A phenylalanine on a loop just past the end of a helix marked the site in this study, on a UBC core domain-containing protein from Oscillatoriales. The surface also took in the target's N-terminal segment, a strand and another helix. The binder was a nanobody of 115 residues.

Target sequence: MTNIATNRGLLFMGADLSRPRMAVESEKIKRYFSQFVFKGSKGIVTSVQGYLTTADGNSYYVKIEVPEDYPYTMPNIKLPETTIESACPHRYKDGDLCVMKPEQWSSSYSLAFMVAKAAIWVNKYDVWKRTGRWPGKQQEH

Starting nanobody: QLQLVESGGGLVQAGGSMRLSCAASRNDIIVAMGWHRQAPGKQRELVAKIGVFSARYADSVKGRFTISRDNTKNTVYLQMNSLKVEDTAVYYCAALLATSSEPYWGQGTQVTVSS

Residues were numbered sequentially along each chain, with no antibody numbering scheme. Each trial began from the best design so far, called the parent. All structures and effects on binding were computed predictions, and none was measured.

## Trial 1: A32W and L96F

The binder's A32, in CDR1, rested against target A55, while L96 in CDR3 grazed target T53, T54 and A55. Relative to the parent, A32W with L96F made the predicted interaction weaker. The variant could not be placed reliably on the target. Two aromatic rings may have crowded the same short stretch, but neither was tested alone.

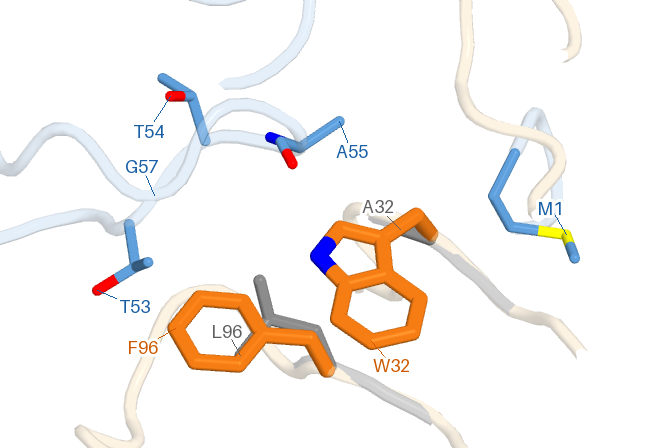
A32W and L96F laid onto the parent's pose near target T53, T54 and A55, with old side chains gray, new ones orange and target residues blue. In every panel, a dashed line is a polar contact in that particular model; some don't hold up in repeat predictions, and the text doesn't count them.

## Trial 2: V31W and V52H

V31 in CDR1 lay against target T54 and A55, and V52 in CDR2 against target M1 and N123. V31W with V52H amounted to a computed setback. No dependable pose emerged. Either the bulky indole or the polar imidazole could have been a poor substitute for compact, nonpolar valine.

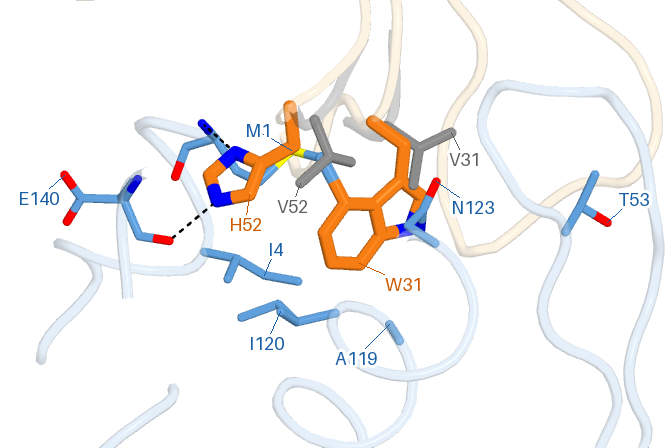
V31W and V52H, with target residues including M1, T53 and N123.

## Trial 3: F53N

The replacement F53N removed a CDR2 ring that leaned on target N123, K124 and P135. It weakened modelled binding. The new geometry was uncertain, but a small amide probably could not cover the proline ring and the lysine's hydrocarbon stem as phenylalanine had.

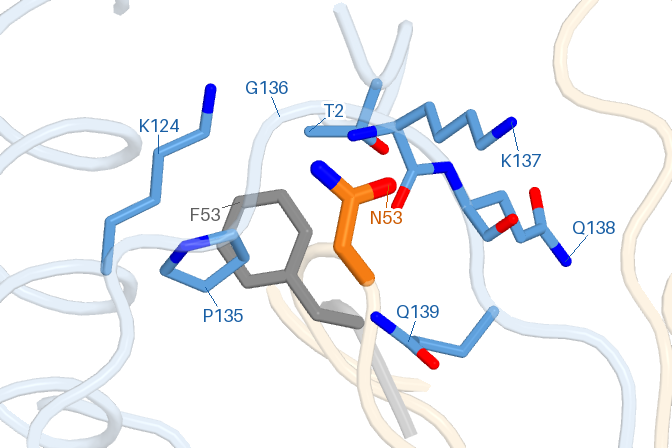
F53N, with target K124 and the stretch from P135 to Q139.

## Trial 4: I29F

I29F enlarged a CDR1 side chain that touched target I4 and F33. According to the prediction, it made the binder far better at holding the target. F29 kept both partners and reached target N7, L11 and Y32. Elsewhere, binder F53 gained target V127, and binder T99 gained target F33. The flat ring probably filled this largely hydrophobic patch more completely than isoleucine. This variant became the parent.

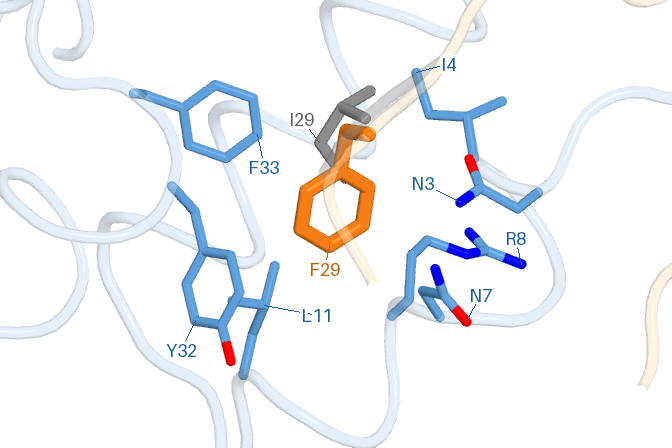
I29F among target I4, N7, L11, Y32 and F33.

## Trial 5: I50P and L97Y

I50 in CDR2 only brushed target M1 and T2, as L97 in CDR3 did target T53. The I50P and L97Y mutant was expected to bind far less avidly than the parent. It had no trustworthy pose, and such light contacts did not explain the loss. Proline, which lacks an amide hydrogen and restricts the backbone, may have distorted CDR2.

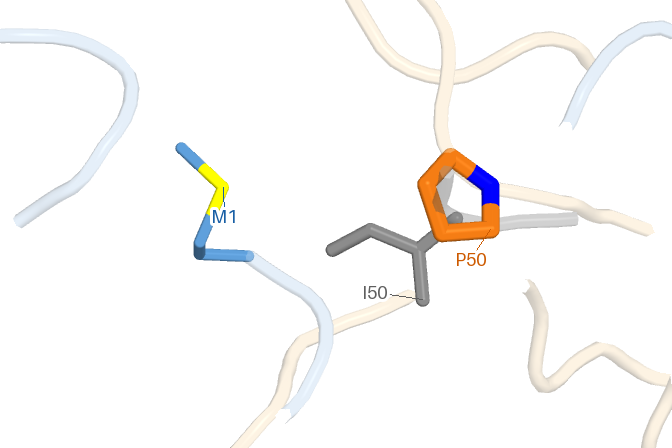
I50P laid onto the parent's pose beside target M1.

## Trial 6: I30L

I30L moved the branch point of a CDR1 residue whose backbone hydrogen-bonded to target N3. The modelled interaction was weaker than the parent's. L30 lost that bond and merely skimmed target M1, while neighbouring F29 parted from target N7. A salt bridge between binder R56 and target D56 appeared but did not compensate. Isoleucine's branching close to the backbone may have helped shape the loop.

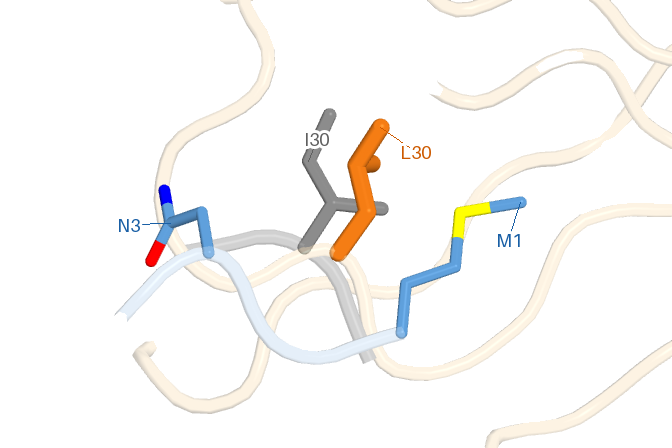
I30L with target M1 and N3.

## Trial 7: F29Y

F29Y added a hydroxyl to the binder ring seated among target I4, N7, L11, Y32 and F33. The predicted result was a large setback, with no well-defined complex. A hydroxyl buried without a hydrogen-bond partner is costly, and this patch may have offered neither a partner nor room.

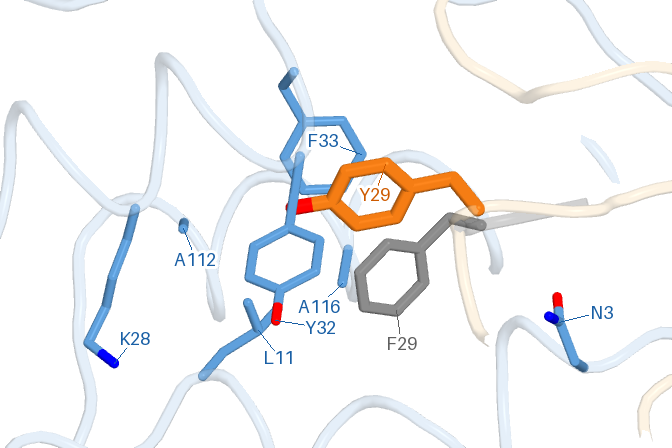
F29Y laid onto the parent's pose near target L11, Y32, F33 and A116.

## Trial 8: D28H and K49M

D28 in CDR1 formed a salt bridge with target R31, and its backbone hydrogen-bonded to target N3. K49 in CDR2 donated a hydrogen bond to the backbone of target A55. D28H with K49M greatly weakened computed binding. The variant's position was unresolved. Histidine lacked the negative charge and methionine the donor group, so either loss could have mattered.

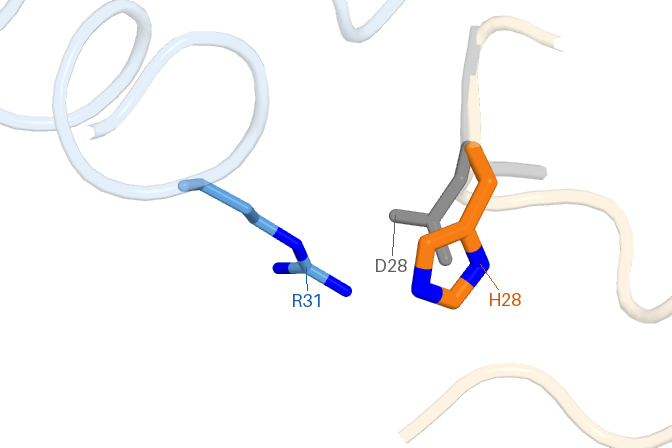
D28H beside target R31.

## Trial 9: R26Q and A32D

In CDR1, R26 stood near the like charge of target R31, and A32 touched target A55. According to the prediction, R26Q with A32D made the binder far worse at holding the target. New contacts could not be assigned. Any relief of repulsion may have been outweighed by pressing a carboxylate against a nonpolar residue.

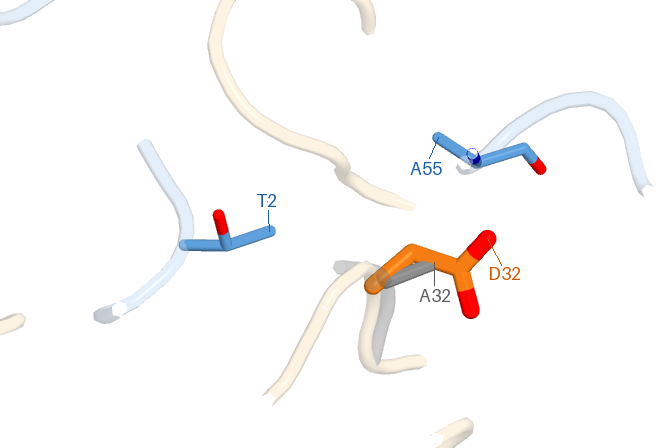
A32D laid onto the parent's pose near target T2 and A55.

## Trial 10: R26Q and S101H

R26Q again removed the charge near target R31, now alongside S101H in CDR3, where serine lightly touched target T53. This mutant was expected to bind much less avidly than the parent, and it found no convincing pose. The shared replacement cast suspicion on R26Q, although its companions could each have been harmful. The contacts offered no clear explanation.

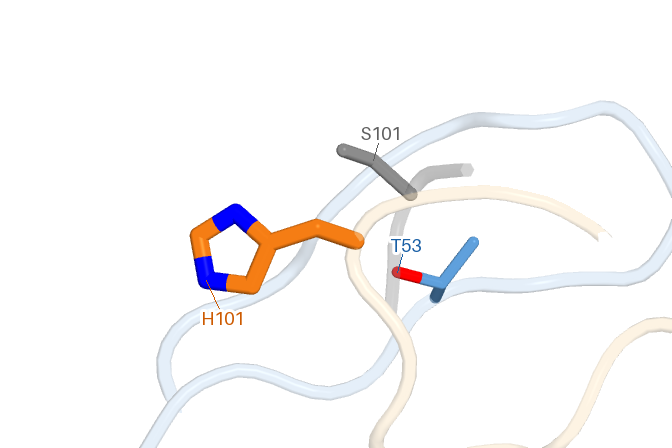
S101H laid onto the parent's pose beside target T53.

## Trial 11: V52L and A98V

The binder's V52 now lay against target T2, I4 and N123. In CDR3, the backbone of A98 hydrogen-bonded to target Q35 and to the backbone of target T53. Relative to the parent, V52L with A98V made the predicted interaction far stronger.

V98 kept both bonds and added packing against target F33 and L52, while the binder's own L52 met target M1 and N123. Binder F29 gained target A119 and left N7, L11 and Y32. Valine plausibly filled a hydrophobic gap beside an already anchored backbone, but the credit belonged to the pair. Both replacements were carried forward.

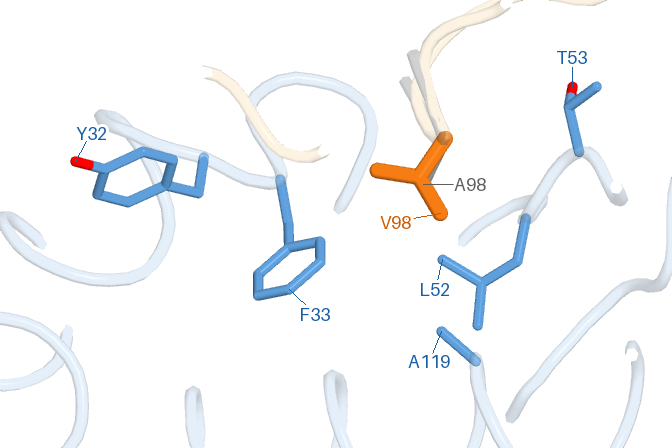
A98V with target Y32, F33, L52, T53 and A119.

## Trial 12: V31Y and G51D

Binder V31 still rested on target T54 and A55, and G51 in CDR2 just reached target M1 and A55. V31Y with G51D was a severe computed setback. No reliable arrangement resulted. Tyrosine may have been too large, or aspartate may have brought bulk and charge where only glycine fitted.

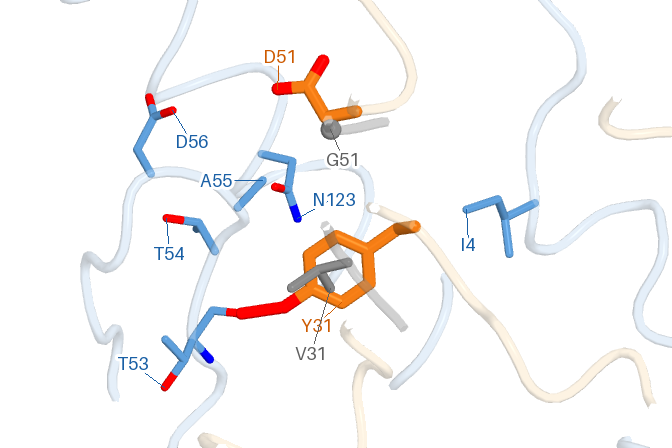
V31Y and G51D near target T54, A55, D56 and N123.

## Trial 13: F29W and V31L

F29W and V31L enlarged two CDR1 residues, the first touching target I4, F33, A116 and A119, the second target T54 and A55. The prediction left the binder much worse at holding the target, with its placement in doubt. Overfilling was a plausible cause at either position.

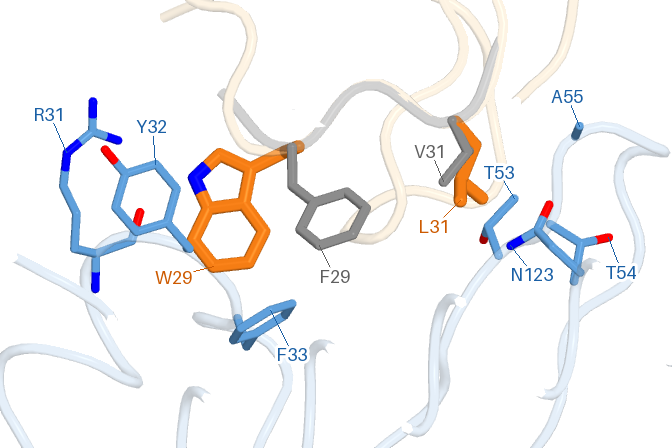
F29W and V31L laid onto the parent's pose near target Y32, F33, T54 and A55.

## Trial 14: T99S and S101K

In CDR3, T99 lay against target Q35, and the backbone of S101 hydrogen-bonded to target T53. The T99S and S101K mutant was expected to bind more avidly than the parent.

The local contacts did not explain this, since S99 only grazed target Q35, and K101 target T53 and S59. Farther away, binder N27 gained contact with target L10 and a hydrogen bond to the backbone of target T2. Binder D28 paired its backbone with that of target I4, while binder L52 lost target M1. A small reseating of the nanobody may have been responsible. The double mutant became the parent.

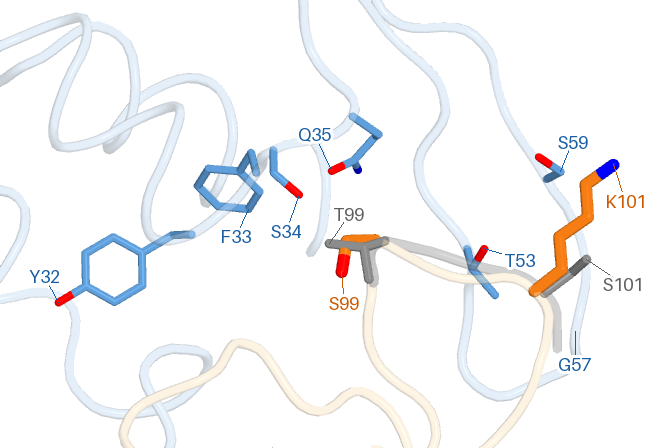
T99S and S101K with target Q35, T53 and S59.

## Trial 15: V31L

V31L was tried alone, at the binder's contact with target T54 and A55. It made the modelled interaction far weaker than the parent's. L31 kept T54 but lost A55. Binder N27 and D28 gave up their recent gains, although D28 and F29 now reached target N7, and F29 also target L11. The longer side chain seemed to displace CDR1, consistent with the poor showing of every variant that enlarged V31.

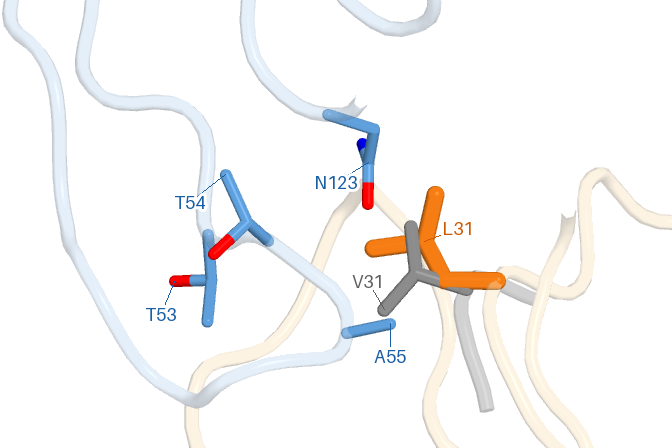
V31L with target T53, T54, A55 and N123.

## Trial 16: F53Y

F53Y added a hydroxyl to the CDR2 ring lying on target N123, K124, V127, P135 and Q138. In the prediction, it was a neutral change. Y53 retained all those partners except Q138. Taken with F53N, this suggested that the ring mattered and the hydroxyl was merely tolerated. The parent was kept.

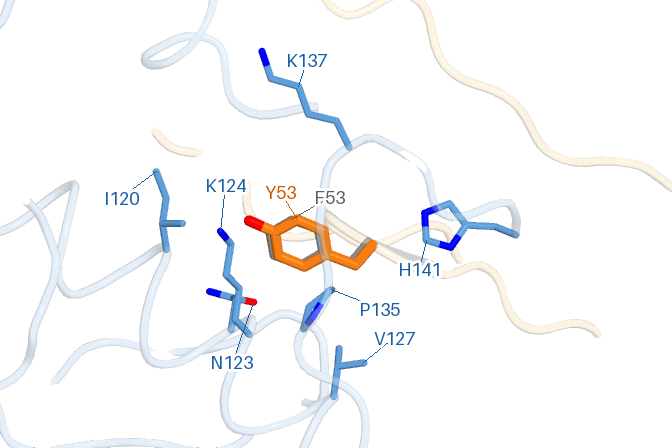
F53Y with target N123, K124, V127 and P135.

## The resulting design

The best design carried I29F, V52L, A98V, T99S and S101K, and was predicted to bind far better than the start, with a confidently modelled interface.

Final nanobody: QLQLVESGGGLVQAGGSMRLSCAASRNDFIVAMGWHRQAPGKQRELVAKIGLFSARYADSVKGRFTISRDNTKNTVYLQMNSLKVEDTAVYYCAALLVSSKEPYWGQGTQVTVSS

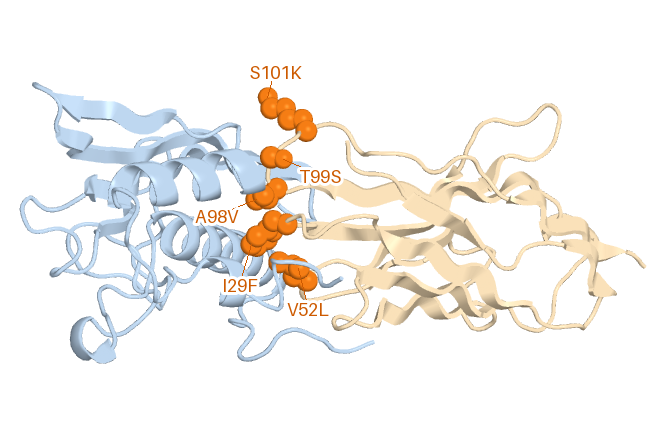
The final complex, with the target pale blue, the binder pale orange and side chains that differ from the start as orange spheres.

## What the target favored

The predictions favored closely fitted hydrophobic side chains held among backbone hydrogen bonds. Binder position 29 did best as phenylalanine, finally seated against target I4, A5, F33, A116, A119 and I120. Isoleucine and tyrosine both fared far worse there. Position 53 favored an aromatic ring over target N123, K124, V127 and P135, and accepted phenylalanine or tyrosine.

Valine at binder position 98 joined packing on target F33 and L52 to backbone pairing with the strand at T53. It was favored together with leucine at binder position 52, just as S99 and K101 were favored only as a pair.

In CDR1, the predictions preferred the β-branched I30 and V31 to leucine. Less certainly, because the evidence came from double replacements, they supported keeping the binder's D28 salt bridge, its K49 hydrogen bond and even R26, despite the like charge nearby. The same tentative evidence argued against proline at binder position 50, and against bulk or charge at positions 32 and 51, beside target A55.